# Designing a minibinder against a Bacillota transcriptional repressor

The binder covers a patch of this Bacillota transcriptional repressor formed by its N-terminal helix, neighboring helices and the loops between them. Prolines and aliphatic side chains make much of the patch hydrophobic, with charged and polar residues alongside.

Target sequence: MDTIVKKLRDAGLKVTPQRLAIYKMLLSTKGHPTADEICRTVKESIPGLSFNTVYKTLLSLEEKGLVQRLDVGQDCDRFDANTRSHVHLVCLNCGKVSDFGDDTPACVADLTGRIKRESDWDIRTASFAAYGYCPECRGTGGTELTPGASRA

Starting minibinder, 91 residues: GPPPETLEDYYEQTKKELDKYFDKLGYSDSDKETLKEIFIALLKYTIDSEDPEAKKEYDDLIEKAEKEGGLPRSEYEKILKEAYQALFGEQ

A model of the two together, with the target as the first chain:
Amino acid sequence: MDTIVKKLRDAGLKVTPQRLAIYKMLLSTKGHPTADEICRTVKESIPGLSFNTVYKTLLSLEEKGLVQRLDVGQDCDRFDANTRSHVHLVCLNCGKVSDFGDDTPACVADLTGRIKRESDWDIRTASFAAYGYCPECRGTGGTELTPGASRA
Amino acid sequence: GPPPETLEDYYEQTKKELDKYFDKLGYSDSDKETLKEIFIALLKYTIDSEDPEAKKEYDDLIEKAEKEGGLPRSEYEKILKEAYQALFGEQ
Repeated sequence: MDTIVKKLRDAGLKVTPQRLAIYKMLLSTKGHPTADEICRTVKESIPGLSFNTVYKTLLSLEEKGLVQRLDVGQDCDRFDANTRSHVHLVCLNCGKVSDFGDDTPACVADLTGRIKRESDWDIRTASFAAYGYCPECRGTGGTELTPGASRA
Repeated sequence: GPPPETLEDYYEQTKKELDKYFDKLGYSDSDKETLKEIFIALLKYTIDSEDPEAKKEYDDLIEKAEKEGGLPRSEYEKILKEAYQALFGEQ
């Protein structure tokens, strides 16, 4: 917790309970919650919390580089305290967003390095998304069967 | 004041701000100490909402204050909400 206080302070943000609670939640989760999901998680403990306050808090954290907004083609933005380059897996049936591997898999680093060298762009960050069907949706009646599916 | 370096610094700075806030509103010293204690418990619950002991401590303190202070829980919650907005309200 003292690390979170230090990160907010070092970013030049006033330390407030909503910033601490939201940032702590995002650091502790492997999920990629929407602002609405974040609001529902923290609203019982924060007096008078509004969705607008949650969203403004997320934008301030993003502006300071403490969180990243993920645009994976869904209805609303998702947020991630892991701001390093990494890979997301997006389920076309249920919308689940998962991480592939640990922070910045070697293949992402290699591809990003190649893009920098070959494009001559100043690449600041990169993220990759693969779209398909999660294990829960793939084999349990959500989609077309693969060859030989349903054998066990 | 100076930015807090630790969570403990944050709580201590908040207590000082609350003391000034409640003084301006004319609360007695006894009422101020009760309200500050409950407010800090609320902050701990806010910051560590997954800790069931943080929620329990907050609930226990507000129930104790209700029994001893004679105000209903909803009035304590209103006072805490107004203090929260005064200290931490965003634009």

Every structure here is predicted, and each binding outcome is inferred from those models without any measurement. Each design is made from the current lead and compared with it, beginning with the starting minibinder.

## 1. T6S

T6S leaves predicted affinity about the same. In the binder's N-terminal loop, threonine rests against target D2, whereas serine only grazes target D2 and V5. Binder P4 also gains a backbone hydrogen bond to target R9. The threonine methyl appears to matter little, and the starting design remains the current lead.

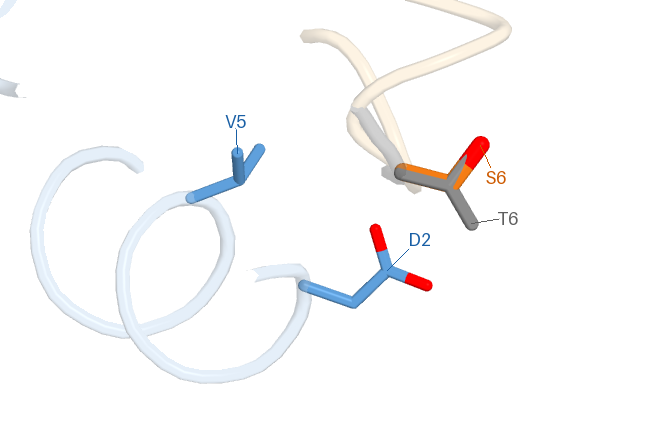
T6S beside target D2 and V5, with the old side chain gray, the new one orange and target residues blue. The close-ups each come from a single predicted structure, whose polar contacts are dashed; the description keeps to bonds found in a majority of the models.

## 2. F88V

With F88V, the design is expected to bind about as well as the current lead. The phenylalanine, in binder helix 4, lies against target T16 and P17 and makes a backbone hydrogen bond to target Q18. Valine keeps only the P17 contact. Elsewhere, binder P4 loses target V5 and binder Y10 loses target L20. The contacts do not explain why these losses cost so little. F88 stays.

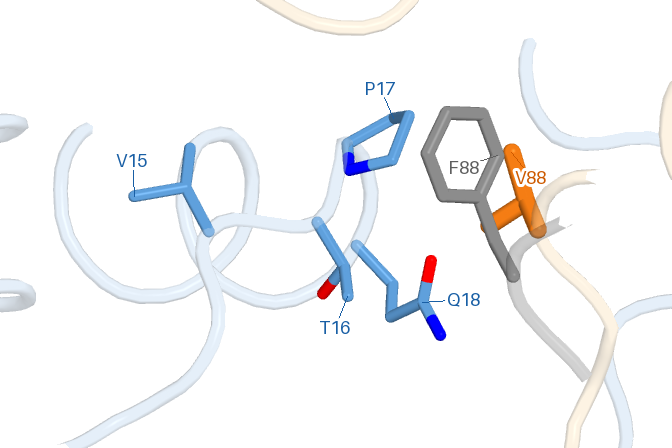
F88V with target V15, T16, P17 and Q18.

## 3. T46I

Predicted affinity is much higher with T46I. In binder helix 2, threonine touches target P17 and I46 and hydrogen-bonds to the backbone of target S45. Isoleucine gives up that bond and packs against all three residues.

A likely reason for the gain is that proline and isoleucine offer a nonpolar surface, which a larger hydrocarbon side chain can cover without burying a hydroxyl. An interface hydrogen bond often yields little net energy, because both partners must first give up water. This design becomes the current lead.

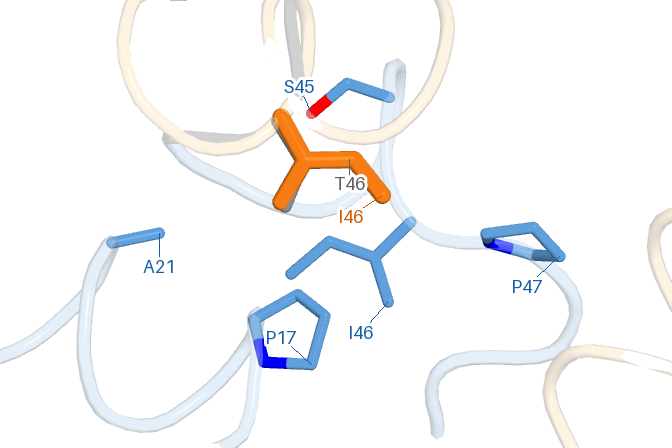
T46I among target P17, A21, S45, I46 and P47.

## 4. P3D

P3D makes no appreciable difference to predicted affinity. Both side chains, in the binder's N-terminal loop, lean on target R9, and the aspartate forms no salt bridge despite its complementary charge. New hydrogen bonds link the binder P4 backbone to target R9 and binder Y10 to the target V15 backbone. Meanwhile, binder P4 loses target V5 and V15, and binder T6 loses target D2. These shifts may cancel, and the substitution is dropped.

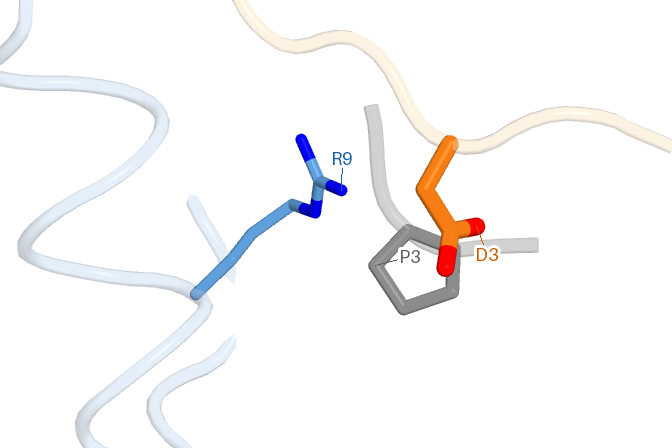
P3D next to target R9.

## 5. L18G

L18G is expected to give a stronger binder. Neither leucine nor glycine at this helix 1 position makes lasting contact with the target, but other contacts rearrange. Binder Y10 gains packing against target V5 and a hydrogen bond to the target V15 backbone. Binder P4 exchanges its contact with target V15 for a backbone hydrogen bond to target R9. Binder T6 and L7 lose target D2 and M1, respectively.

Removing the leucine may let helix 1 settle differently. However, glycine usually destabilizes helices, and similar hydrogen bonds bring no gain in design 4, so the cause is uncertain. L18G joins T46I in the current lead.

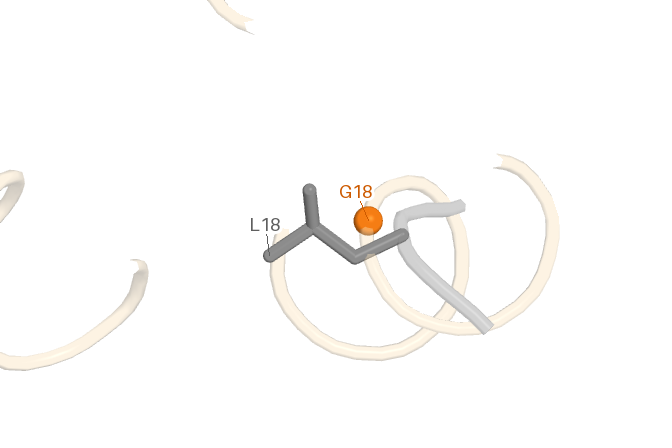
L18G, with the old binder laid onto the new pose and no target residue close enough to draw.

## 6. E5D/Y10F/Y45W/S49R

For E5D/Y10F/Y45W/S49R, predicted affinity is higher. In the binder's N-terminal loop, E5 only brushes the target, while D5 forms a salt bridge with target R9. In helix 1, F10 keeps target V15 and L20 and picks up target P17, giving up the tyrosine's contact with target V5 and its hydrogen bond to the target V15 backbone.

In binder helix 2, W45 extends the tyrosine's contact with target S45 to target E44. In the following loop, S49 touches target V42 and hydrogen-bonds to target S45, whereas R49 lies along target T41 and V42.

Binder P4, T6 and L7 regain the packing lost in design 5. The P4 hydrogen bond disappears, as do binder E50's contact with target T41 and binder K55's salt bridge with target E44.

Charge pairing, a fully nonpolar ring on the hydrophobic patch and broader packing could each help, but none is tested alone. All four substitutions enter the current lead.

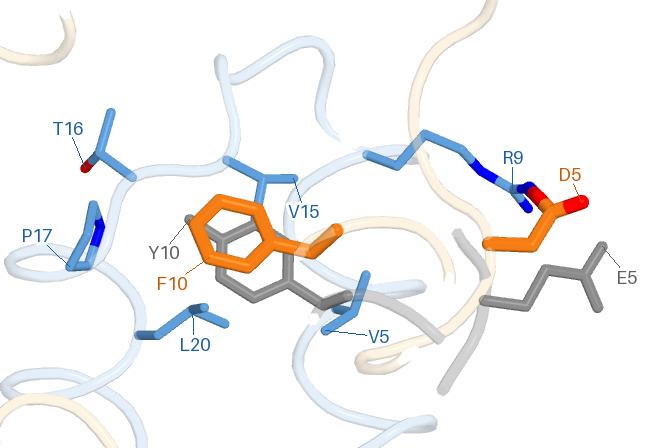
Y10F and E5D with target V5, R9, V15, T16, P17 and L20.

## 7. D59N

D59N is expected to make a much weaker binder. D59, in binder helix 3, has no stable target contact, and the asparagine variant cannot be placed reliably on the target. The charge might support the binder's own fold, but the interface contacts offer no explanation. The current lead keeps D59.

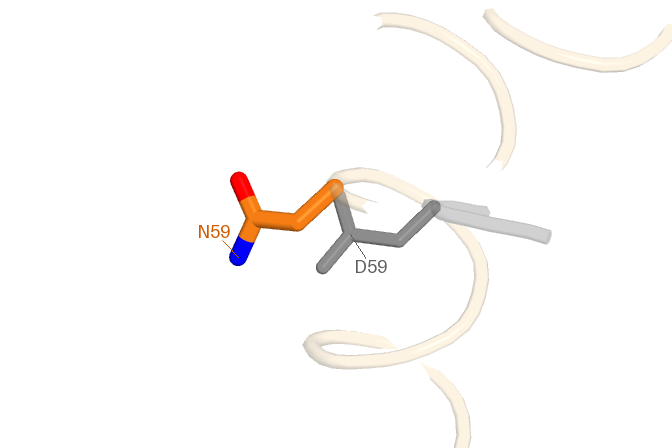
D59N, with no target residue near enough to show.

## 8. Y76L

Predicted affinity holds steady with Y76L. This helix 4 position makes no persistent target contact with either side chain, which fits the lack of effect from exchanging an aromatic ring for a smaller aliphatic group. Y76 is retained.

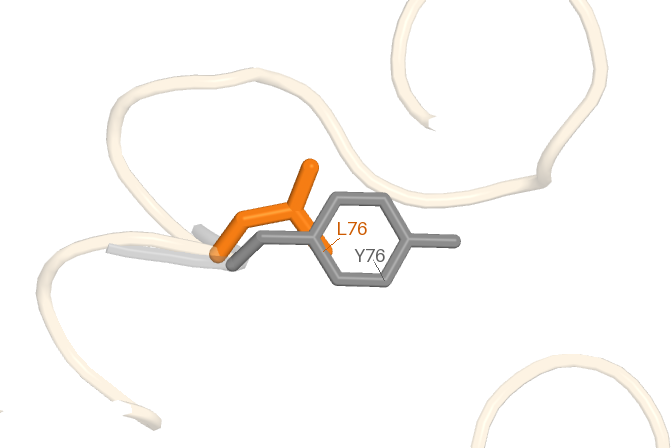
Y76L, with no target residue within drawing distance.

## 9. E50D

E50D has essentially no effect on predicted affinity. In the current lead, this binder loop residue has no regular partner on the target. Aspartate preserves the charge on a shorter side chain and finds none either. The current lead is unchanged.

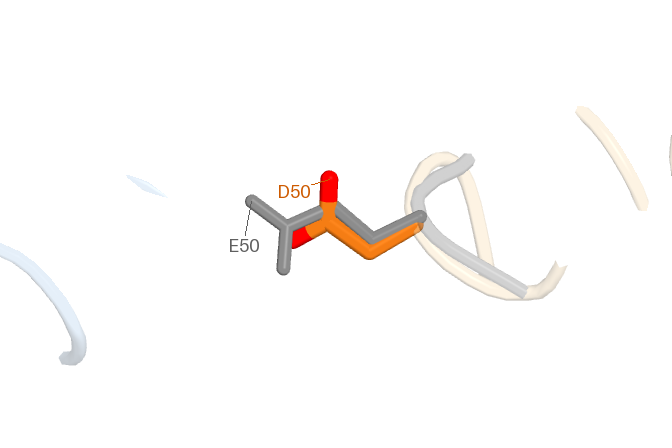
E50D, with no target residue close enough to appear.

## 10. L87F

The L87F design is expected to be neither a stronger nor a weaker binder. Both residues, in binder helix 4, hydrogen-bond to target K14 through their backbone. That bond needs no particular side chain, and the ring adds no packing. L87 stays.

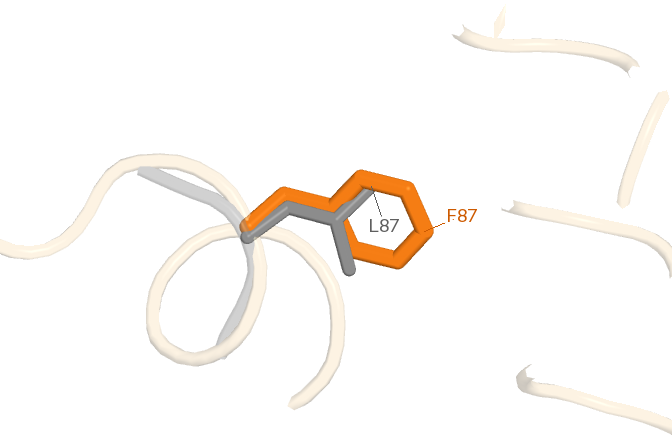
L87F, with no target residue near enough to be drawn.

## 11. E90D

After E90D, predicted affinity is much as before. The glutamate in the binder's C-terminal loop touches target T53, while the shorter aspartate has no sustained contact. This peripheral interaction seems to contribute little, and the substitution is not carried forward.

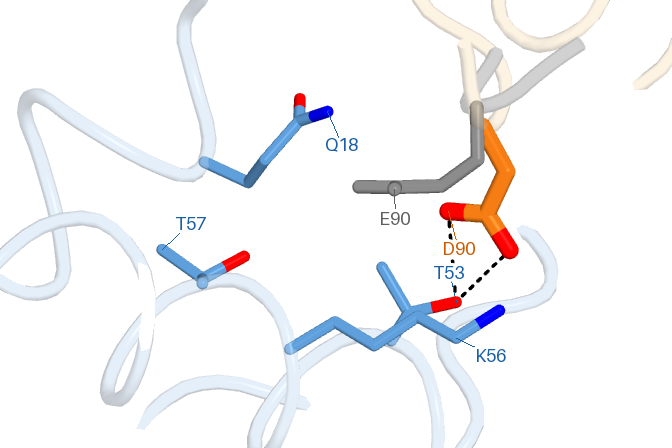
E90D with target Q18, T53, K56 and T57.

## 12. K55R

K55R roughly matches the current lead in predicted affinity. Lysine in binder helix 3 scarcely reaches target E44, and arginine forms a salt bridge with it. Water competes well for charged groups at an interface's edge, which may be why the new pair brings no benefit. K55 is kept.

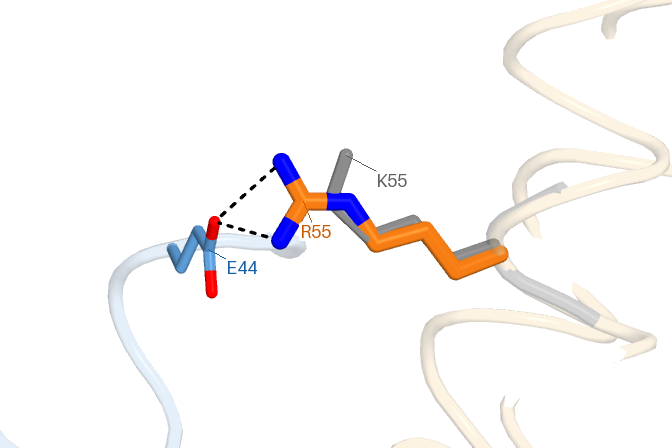
K55R beside target E44.

## 13. T6H/F10W/R49Y/F88V

Predicted affinity is far lower with T6H/F10W/R49Y/F88V. In the current lead, binder loop residue T6 touches target D2, and binder loop residue R49 touches target T41 and V42. Binder F10 in helix 1 covers target V15, P17 and L20, while binder F88 in helix 4 engages target T16, P17 and Q18. The variant yields no trustworthy model of the complex, so its contacts are unknown.

Tryptophan could crowd the hydrophobic patch, or altering both rings around target P17 could be too disruptive. F88V alone is neutral in design 2, though in a different background, and no single substitution can be blamed. None is kept.

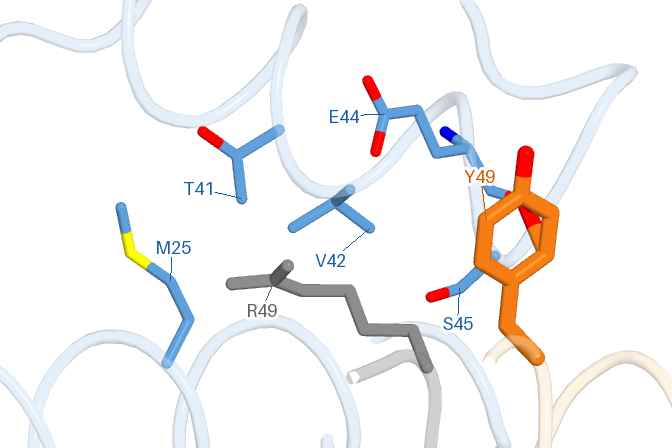
R49Y with target M25, T41, V42, E44 and S45.

## 14. K81E

K81E leaves expected binding strength about where it is. Lysine and glutamate at this helix 4 position both rest on target P47. Tolerance of the charge reversal suggests that the contact relies on the side chain's carbon atoms more than its charged tip. The current lead stands.

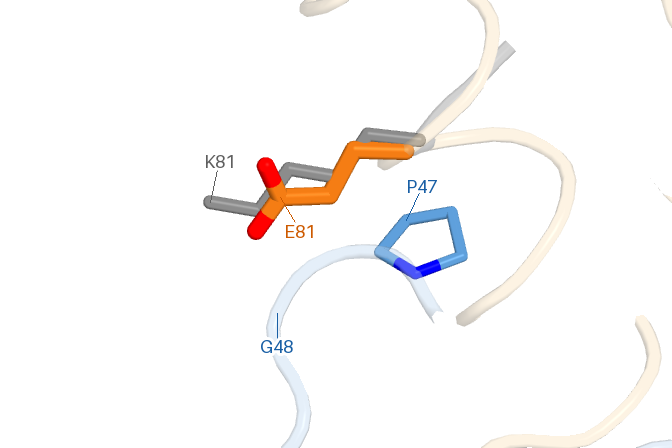
K81E near target P47 and G48.

## 15. K81D

With K81D, predicted affinity is again similar. The shorter aspartate still reaches target P47, as lysine does, although binder L42 loses its contact with that proline. Neither length nor charge seems critical among the residues tried here, and K81 remains.

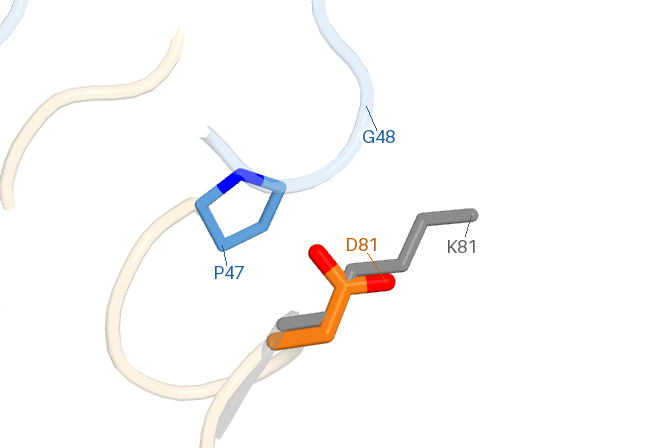
K81D near target P47 and G48.

## The final design and what the target favors

The best design overall is design 6, which carries E5D/Y10F/L18G/Y45W/T46I/S49R. Its interface is confidently modelled, and its predicted affinity is much higher than that of the starting minibinder.

Final sequence: GPPPDTLEDFYEQTKKEGDKYFDKLGYSDSDKETLKEIFIALLKWIIDREDPEAKKEYDDLIEKAEKEGGLPRSEYEKILKEAYQALFGEQ

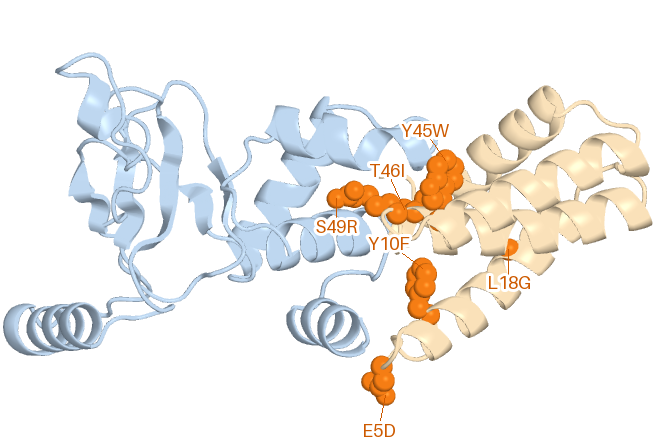
The final complex, with the target pale blue, the binder pale orange and side chains that differ from the start as orange spheres.

The predictions favor nonpolar coverage of target V15, P17, L20, I46 and P47. The clearest evidence is at binder position 46, where isoleucine does far better than a hydrogen-bonding threonine. Around it, binder L42, L43 and I47 supply aliphatic packing, and binder F10, Y84 and F88 supply rings, with Y84 also hydrogen-bonding to target Q18. Valine is tolerated at 88 in the starting background. Binder P4 and L7 extend the coverage toward the target's N-terminus.

At the rim, the favored design pairs binder D5 and D48 with target R9 and K24, and lays the large binder side chains W45 and R49 along target T41, V42, E44 and S45. The support for D5, F10, W45 and R49 applies only to the group. Single substitutions tried at binder positions 3, 6, 50, 55, 76, 81, 87 and 90 change little, even when one adds a salt bridge.

Away from the interface, the predictions favor glycine over leucine at binder position 18 and aspartate at 59, for reasons the contacts leave open. They argue against D59N and against the combination T6H/F10W/R49Y/F88V.